Client: The target is an S1 motif domain-containing protein from a candidate division NC10 bacterium, possibly just one domain: MSGVFEARGPDALMLVKHDAVPGFMDEMQSMALYAETPGLLDAADLRRGDRVRITVRQERDRLVAVEIQKIR

My starting nanobody, numbered sequentially rather than by an antibody scheme, is: QVQLVESGGGSVQAGGSLRLSCAASGTTSNIDILGWFRQAPGKEREGVAALYTGTGNTYYADSVKGRFTVSLDNAKNTVYLQMNSLKPEDTALYYCAAIALLRGFGGAPIQKVYWGQGTQVTVSA

Predicted structure:
């Protein structure tokens, strides 16, 4: 998934305003997901407004970020 | 839709205490996480505390562990942040956040974030 980083929560929680995905999410919305580890977020060095590409895995009723890449 | 209204902000001297409240209304039955974020002038918005409504588990930023406590009154749909031993570094606009579990197209899980308007906390030396 891709979008704009908004904020880091406590622990490994991250908030992202996702890009619209036709048929899945028709408009940009703020969403929450956990990074698989806090170190993943630390290494990404994110600032509000950074565009990101996030590889996610579904765990029960949540999405977990397993890879984070800054994109422009 | 979830609406959040914060209250309880104000000014206090260092070492003092404040209790923030956040009343949630609207479609609240699917709220998975209730949390508090803060933003000081010139700084990034950061997560301070979170409570998982299903388990009651709580998580805190390292900078506030042992000083802040998040709690939930389910009957009132109100989350609280008890802030003790306040420091000037805690001065910020504090926002309540609700994270609701929704089902998108095809049944995929989405965790949508709802924000309150914020309440100011000022801690003077």
């Amino acid at each position: 998934m891709s979008g704009v980083f908004e904020a880091r929560g406590p622990d490994a929680l991250m908030l992202v305003k996702h890009d619209a995905v036709p048929g899945f999410m028709d408009e940009m919305q703020s969403m929450a997901l956990y990074a698989e580890t806090p170190g993943l977020l630390d290494a990404a060095d994110l600032r509000r407004g950074d565009r990101v590409r996030i590889t996610v895995r579904q765990e029960r009723d949540r999405l977990v970020a397993v890879e984070i890449q800054k994109i422009r | 839709q979830v609406q959040l209204v914060e209250s309880g902000g104000g000014s206090v001297q260092a070492g003092g205490s404040l209790r923030l409240s956040c009343a949630a209304s609207g479609t609240t039955s699917n709220i998975d996480i209730l949390g508090w974020f803060r933003q000081a002038p010139g700084k990034e918005r950061e997560g301070v505390a979170a409570l998982y409504t299903g388990t009651g588990n709580t998580y805190y930023a390292d900078s506030v562990k042992g000083r802040f406590t998040v709690s939930l009154d389910n009957a009132k749909n109100t989350v609280y942040l008890q802030m003790n031993s306040l420091k000037p570094e805690d001065t910020a606009l504090y926002y309540c956040a609700a994270i609701a579990l929704l089902r998108g197209f095809g049944g995929a899980p989405i965790q949508k974030v709802y924000w309150g308007q914020g309440t100011q906390v000022t801690v003077s030396a």

What does the site look like?

Consultant: It is mostly strands, edged by loops. The binder's CDR3 lies across target Leu15 and Ser30 to Ala32, CDR2 meets target Asp11 and Tyr34, and the framework covers target Ala7 to Gly9. The structures, and every verdict on whether binding rises, falls or holds, are computed rather than measured. Each variant is compared with the reference, the best design so far.

Client: What does Ile110→Phe + Val113→Gln do in CDR3?

Consultant: It ranks lower. Binder Ile110 originally rests on target Met25, and binder Val113 on target Leu15, Ser30, Met31 and Ala32. Polar glutamine may suit that largely hydrophobic patch poorly, but the variant has no reliable pose to check.

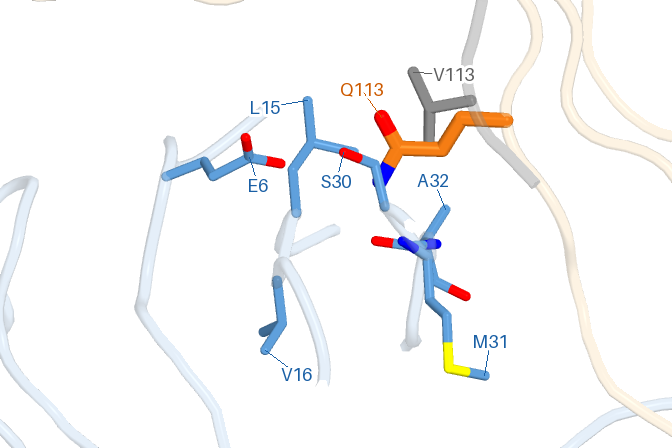
Val113→Gln, old side chain gray and new orange, with target residues including Leu15 and Met31 in blue. Throughout, dashed lines are the polar contacts of just the one model drawn; a bond that most other predictions lack is treated as absent in the text.

Client: And Ile110→Tyr + Val113→Gln?

Consultant: This also ranks lower, again without a trustworthy pose. Gln113 is the common suspect, though neither variant separates it from the swap at 110.

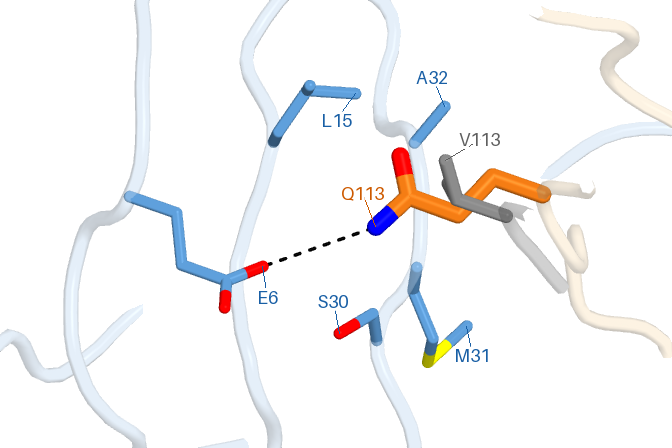
Val113→Gln beside target Leu15, Ser30 and Ala32.

Client: What about Tyr52→Leu in CDR2?

Consultant: Predicted binding is weaker. Binder Tyr52 packs against target Tyr34 and hydrogen-bonds to it. Leucine has neither ring nor hydroxyl, a plausible cost, although its placement is uncertain.

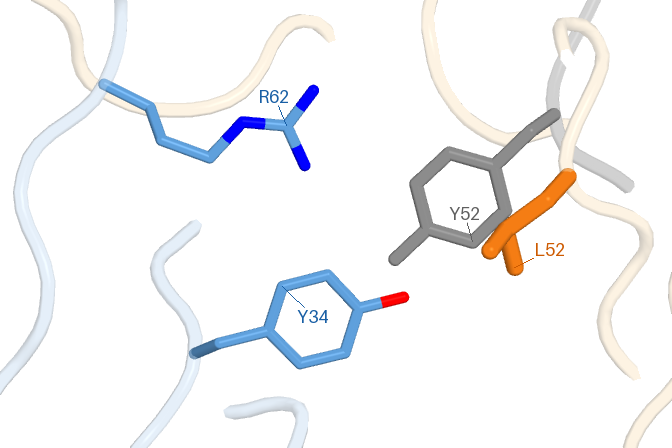
Tyr52→Leu near target Tyr34 and Arg62.

Client: Lys112→Ala + Val113→Arg?

Consultant: The pair ranks lower. Alanine shortens a side chain that lay against target Gln29, while arginine brings charge to the position facing target Leu15. Either could hurt; the new contacts cannot be modelled confidently.

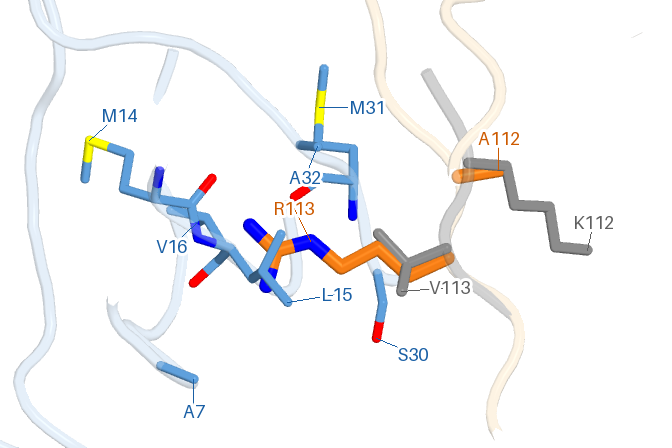
Lys112→Ala + Val113→Arg laid onto the earlier pose, near target Leu15 and Met31.

Client: How does Tyr52→Phe + Arg103→Phe fare?

Consultant: It is predicted to bind more weakly. The swaps remove the hydroxyl that bonded to target Tyr34 and the CDR3 charge that paired with target Asp61. With no dependable pose, blaming those losses remains an inference.

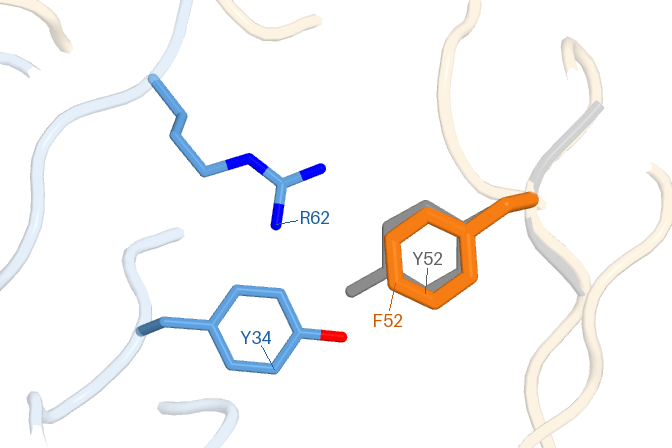
Tyr52→Phe laid onto the earlier pose, beside target Tyr34 and Arg62.

Client: Gly104→Ser + Val113→Tyr?

Consultant: This ranks higher and becomes the reference. Binder Tyr113 keeps valine's packing with target Leu15, Ser30 and Met31 and reaches Glu6, while giving up Ala32 and a backbone bond to Ser30. Binder Ser104, like the glycine, only grazes the target. The pose shifts, bringing binder Ile33 onto target Leu13. The broad ring is the likelier contributor, but both swaps carry forward.

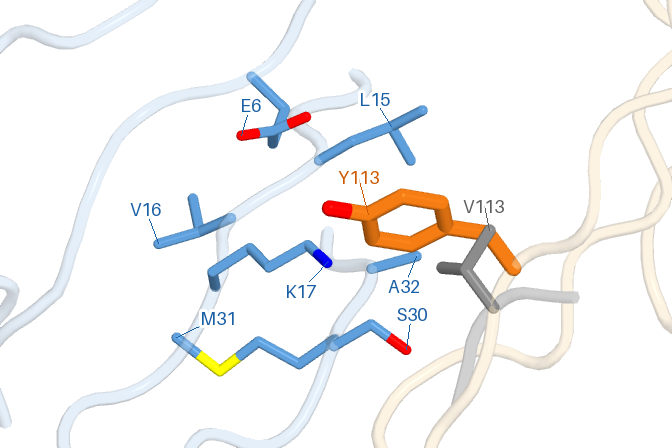
Val113→Tyr among target Glu6, Leu15, Ser30 and Met31.

Client: Then Tyr113→Leu alone?

Consultant: That ranks lower. Leucine still touches target Leu15 and Ser30 but loses Glu6 and Met31, suggesting that this position rewards tyrosine's reach beyond simple hydrophobicity.

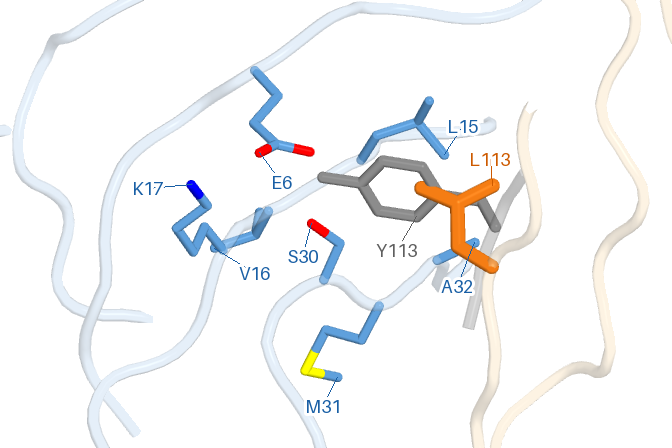
Tyr113→Leu with target Glu6, Leu15 and Met31.

Client: Tyr59→Trp + Gln111→Trp?

Consultant: Weaker binding is predicted. In CDR2, Trp59 settles on target Pro10, which tyrosine only brushed. In CDR3, Trp111 trades target Met31 for Leu13, Ala32 and Tyr34. However, the pose moves and binder Ile33 loses target Leu13 and Tyr34, so the added bulk may displace useful packing.

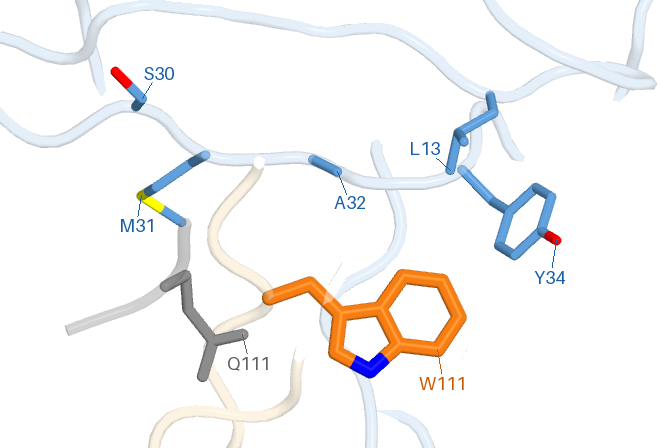
Gln111→Trp beside target Leu13, Ala32 and Tyr34.

Client: What happens with Leu101→Arg + Ile110→Tyr?

Consultant: It is predicted to bind more tightly, and both CDR3 swaps enter the reference. Binder Ile110 leaned on target Gln29. In a shifted pose, Tyr110 nestles among target His18, Phe24, Met28, Ser30 and Met31, hydrogen-bonding to His18 and the backbone of Met28 through Ser30. Binder Arg101 loses leucine's packing on target Ala32 and Tyr34 and finds no stable partner, so tyrosine probably matters more, though it isn't isolated here.

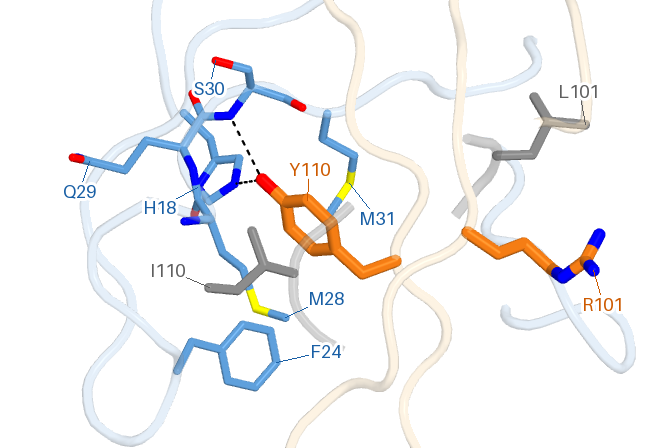
Leu101→Arg + Ile110→Tyr, the old binder laid onto the new pose, with target His18, Met28 and Met31.

Client: Pro109→Arg + Tyr110→Phe?

Consultant: This variant ranks lower. Binder Pro109 fitted against target Gln58, Asp61, Arg62 and Leu63; arginine retains only Asp61. Binder Phe110 finds hydrophobic neighbours but lacks tyrosine's hydrogen bonds. Either loss could be responsible.

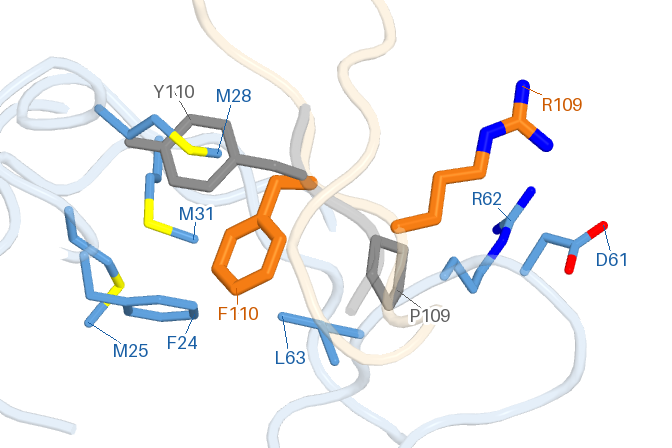
Pro109→Arg + Tyr110→Phe near target Met25, Met31, Asp61 and Leu63.

Client: Tyr110→Ile + Tyr113→Val?

Consultant: It ranks far lower. Binder Ile110 keeps only target Met31. Binder Val113 regains target Ala32 but loses Val16 and Glu6, which tyrosine hydrogen-bonds to in the reference. Together, the tyrosines appear to supply reach and polar bonds that these smaller side chains cannot.

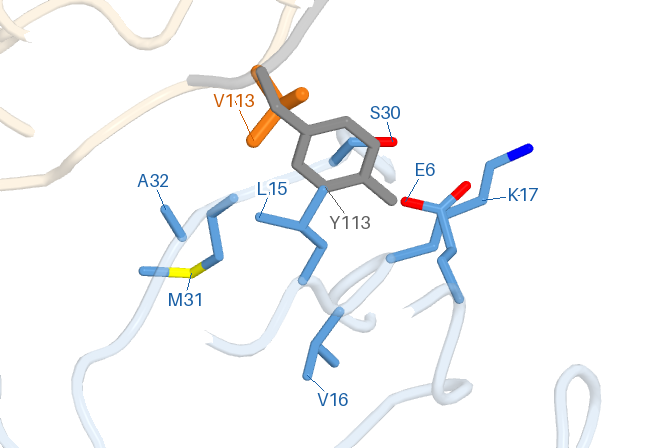
Tyr113→Val beside target Glu6, Val16 and Ala32.

Client: How about Tyr59→Pro?

Consultant: Predicted binding tightens, making this the reference. Tyrosine lay against target Asp11, whereas proline contacts both Pro10 and Asp11. Its compact, rigid ring seems to fit that loop more closely.

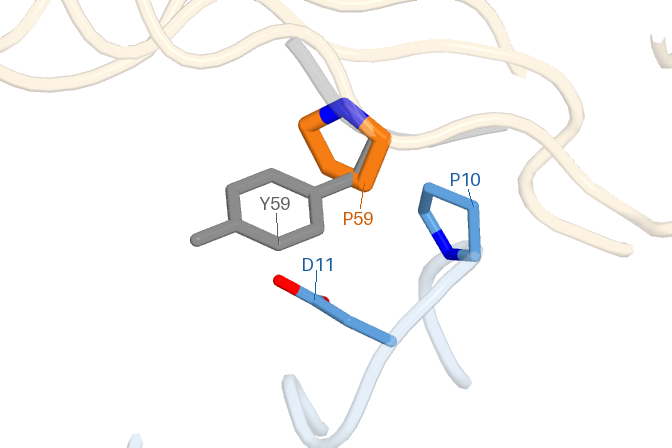
Tyr59→Pro beside target Pro10 and Asp11.

Client: Phe105→Leu + Gly106→Asp in CDR3?

Consultant: That ranks lower. The old residues hardly engaged the target; now both meet target Phe24, and Leu105 bonds to its backbone. Elsewhere, binder Leu102 loses target Met28 and binder Pro109 loses target Arg62. These mixed changes don't clearly explain the result.

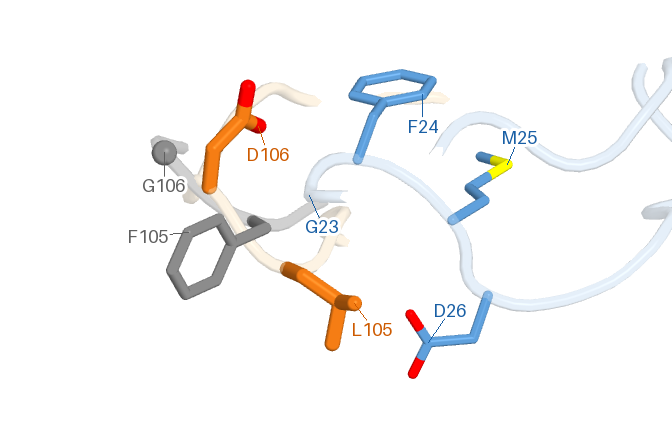
Phe105→Leu + Gly106→Asp near target Gly23 and Phe24.

Client: Gly106→Asp + Pro109→Leu?

Consultant: It is expected to bind more weakly. Binder Asp106 again meets target Phe24. Binder Leu109 gains a backbone hydrogen bond to target Gln58 but packs only against Asp61, and binder Tyr110 loses target His18. Replacing glycine and proline may reshape the loop.

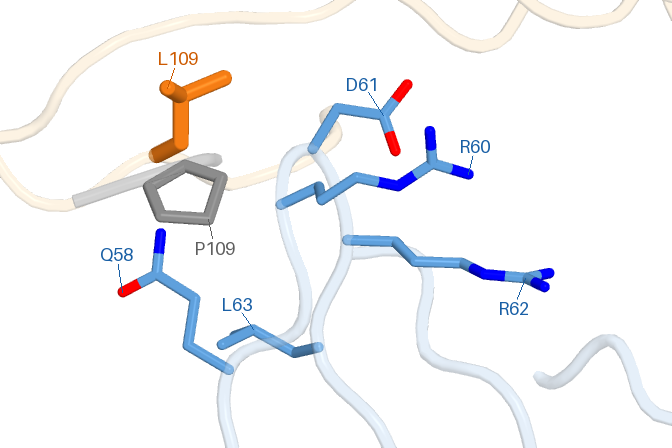
Pro109→Leu with target Gln58, Asp61 and Leu63.

Client: And Asp32→Val + Pro109→Leu?

Consultant: It ranks about level, so the reference stays. In CDR1, Val32 skims target Asp61, where aspartate had no steady partner. Binder Leu109 behaves as before, and the target His18 contact disappears again. That casts suspicion on Asp106 in the previous variant, unless Val32 compensates here.

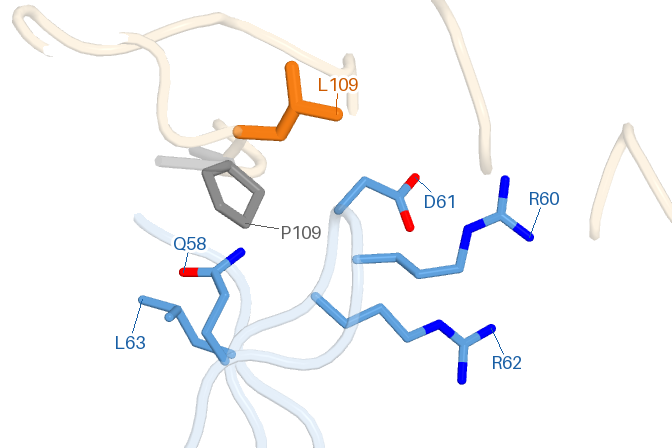
Pro109→Leu near target Gln58, Asp61 and Arg62.

Client: Tyr110→His?

Consultant: Histidine ranks lower. It still lies against target His18 and Met31, but the hydrogen bonds to His18 and the Met28 to Ser30 backbone vanish. The shorter ring probably cannot reach where tyrosine's hydroxyl does.

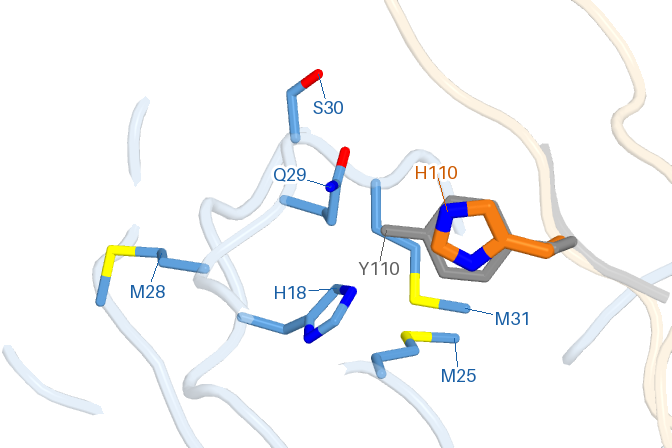
Tyr110→His among target His18, Met28, Gln29 and Met31.

Client: Pro59→Leu?

Consultant: Predicted binding is far weaker. Leucine merely brushes target Pro10 and Asp11, binder Tyr52 loses its hydrogen bond to target Asp11, and binder Ile33 leaves target Leu13. Proline may therefore help position nearby binder residues too.

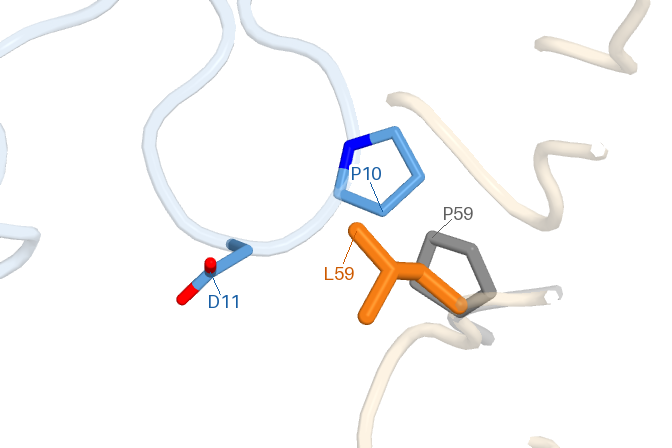
Pro59→Leu beside target Pro10 and Asp11.

Client: Which design comes out best overall?

Consultant: The one carrying Tyr59→Pro + Leu101→Arg + Gly104→Ser + Ile110→Tyr + Val113→Tyr. It ranks far higher than the start, with moderate confidence in its predicted interface. Its sequence is: QVQLVESGGGSVQAGGSLRLSCAASGTTSNIDILGWFRQAPGKEREGVAALYTGTGNTPYADSVKGRFTVSLDNAKNTVYLQMNSLKPEDTALYYCAAIARLRSFGGAPYQKYYWGQGTQVTVSA

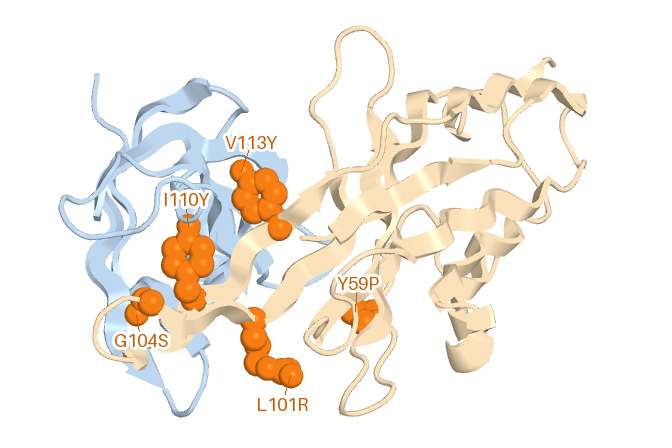
The final complex, target pale blue and binder pale orange, with changed side chains as orange spheres.

Client: So what does this target want from a binder?

Consultant: The predictions favor tyrosines at binder 110 and 113, combining ring packing with hydrogen bonds: the first to target His18 and the Met28 to Ser30 backbone, the second to target Glu6 beside Leu15. They favor compact proline at binder 59, against target Pro10 and Asp11. Binder Tyr52, Pro109 and framework Phe37 and Trp115 supply surrounding packing, while Arg101 and Ser104 have no separately established benefit.

They disfavor leucine at binder 52, 59 or 113 and histidine at 110. On the weaker evidence of paired swaps, they also argue against glutamine or arginine at 113, aspartate at 106, and tryptophans at 59 and 111, whose new contacts come at the expense of existing ones.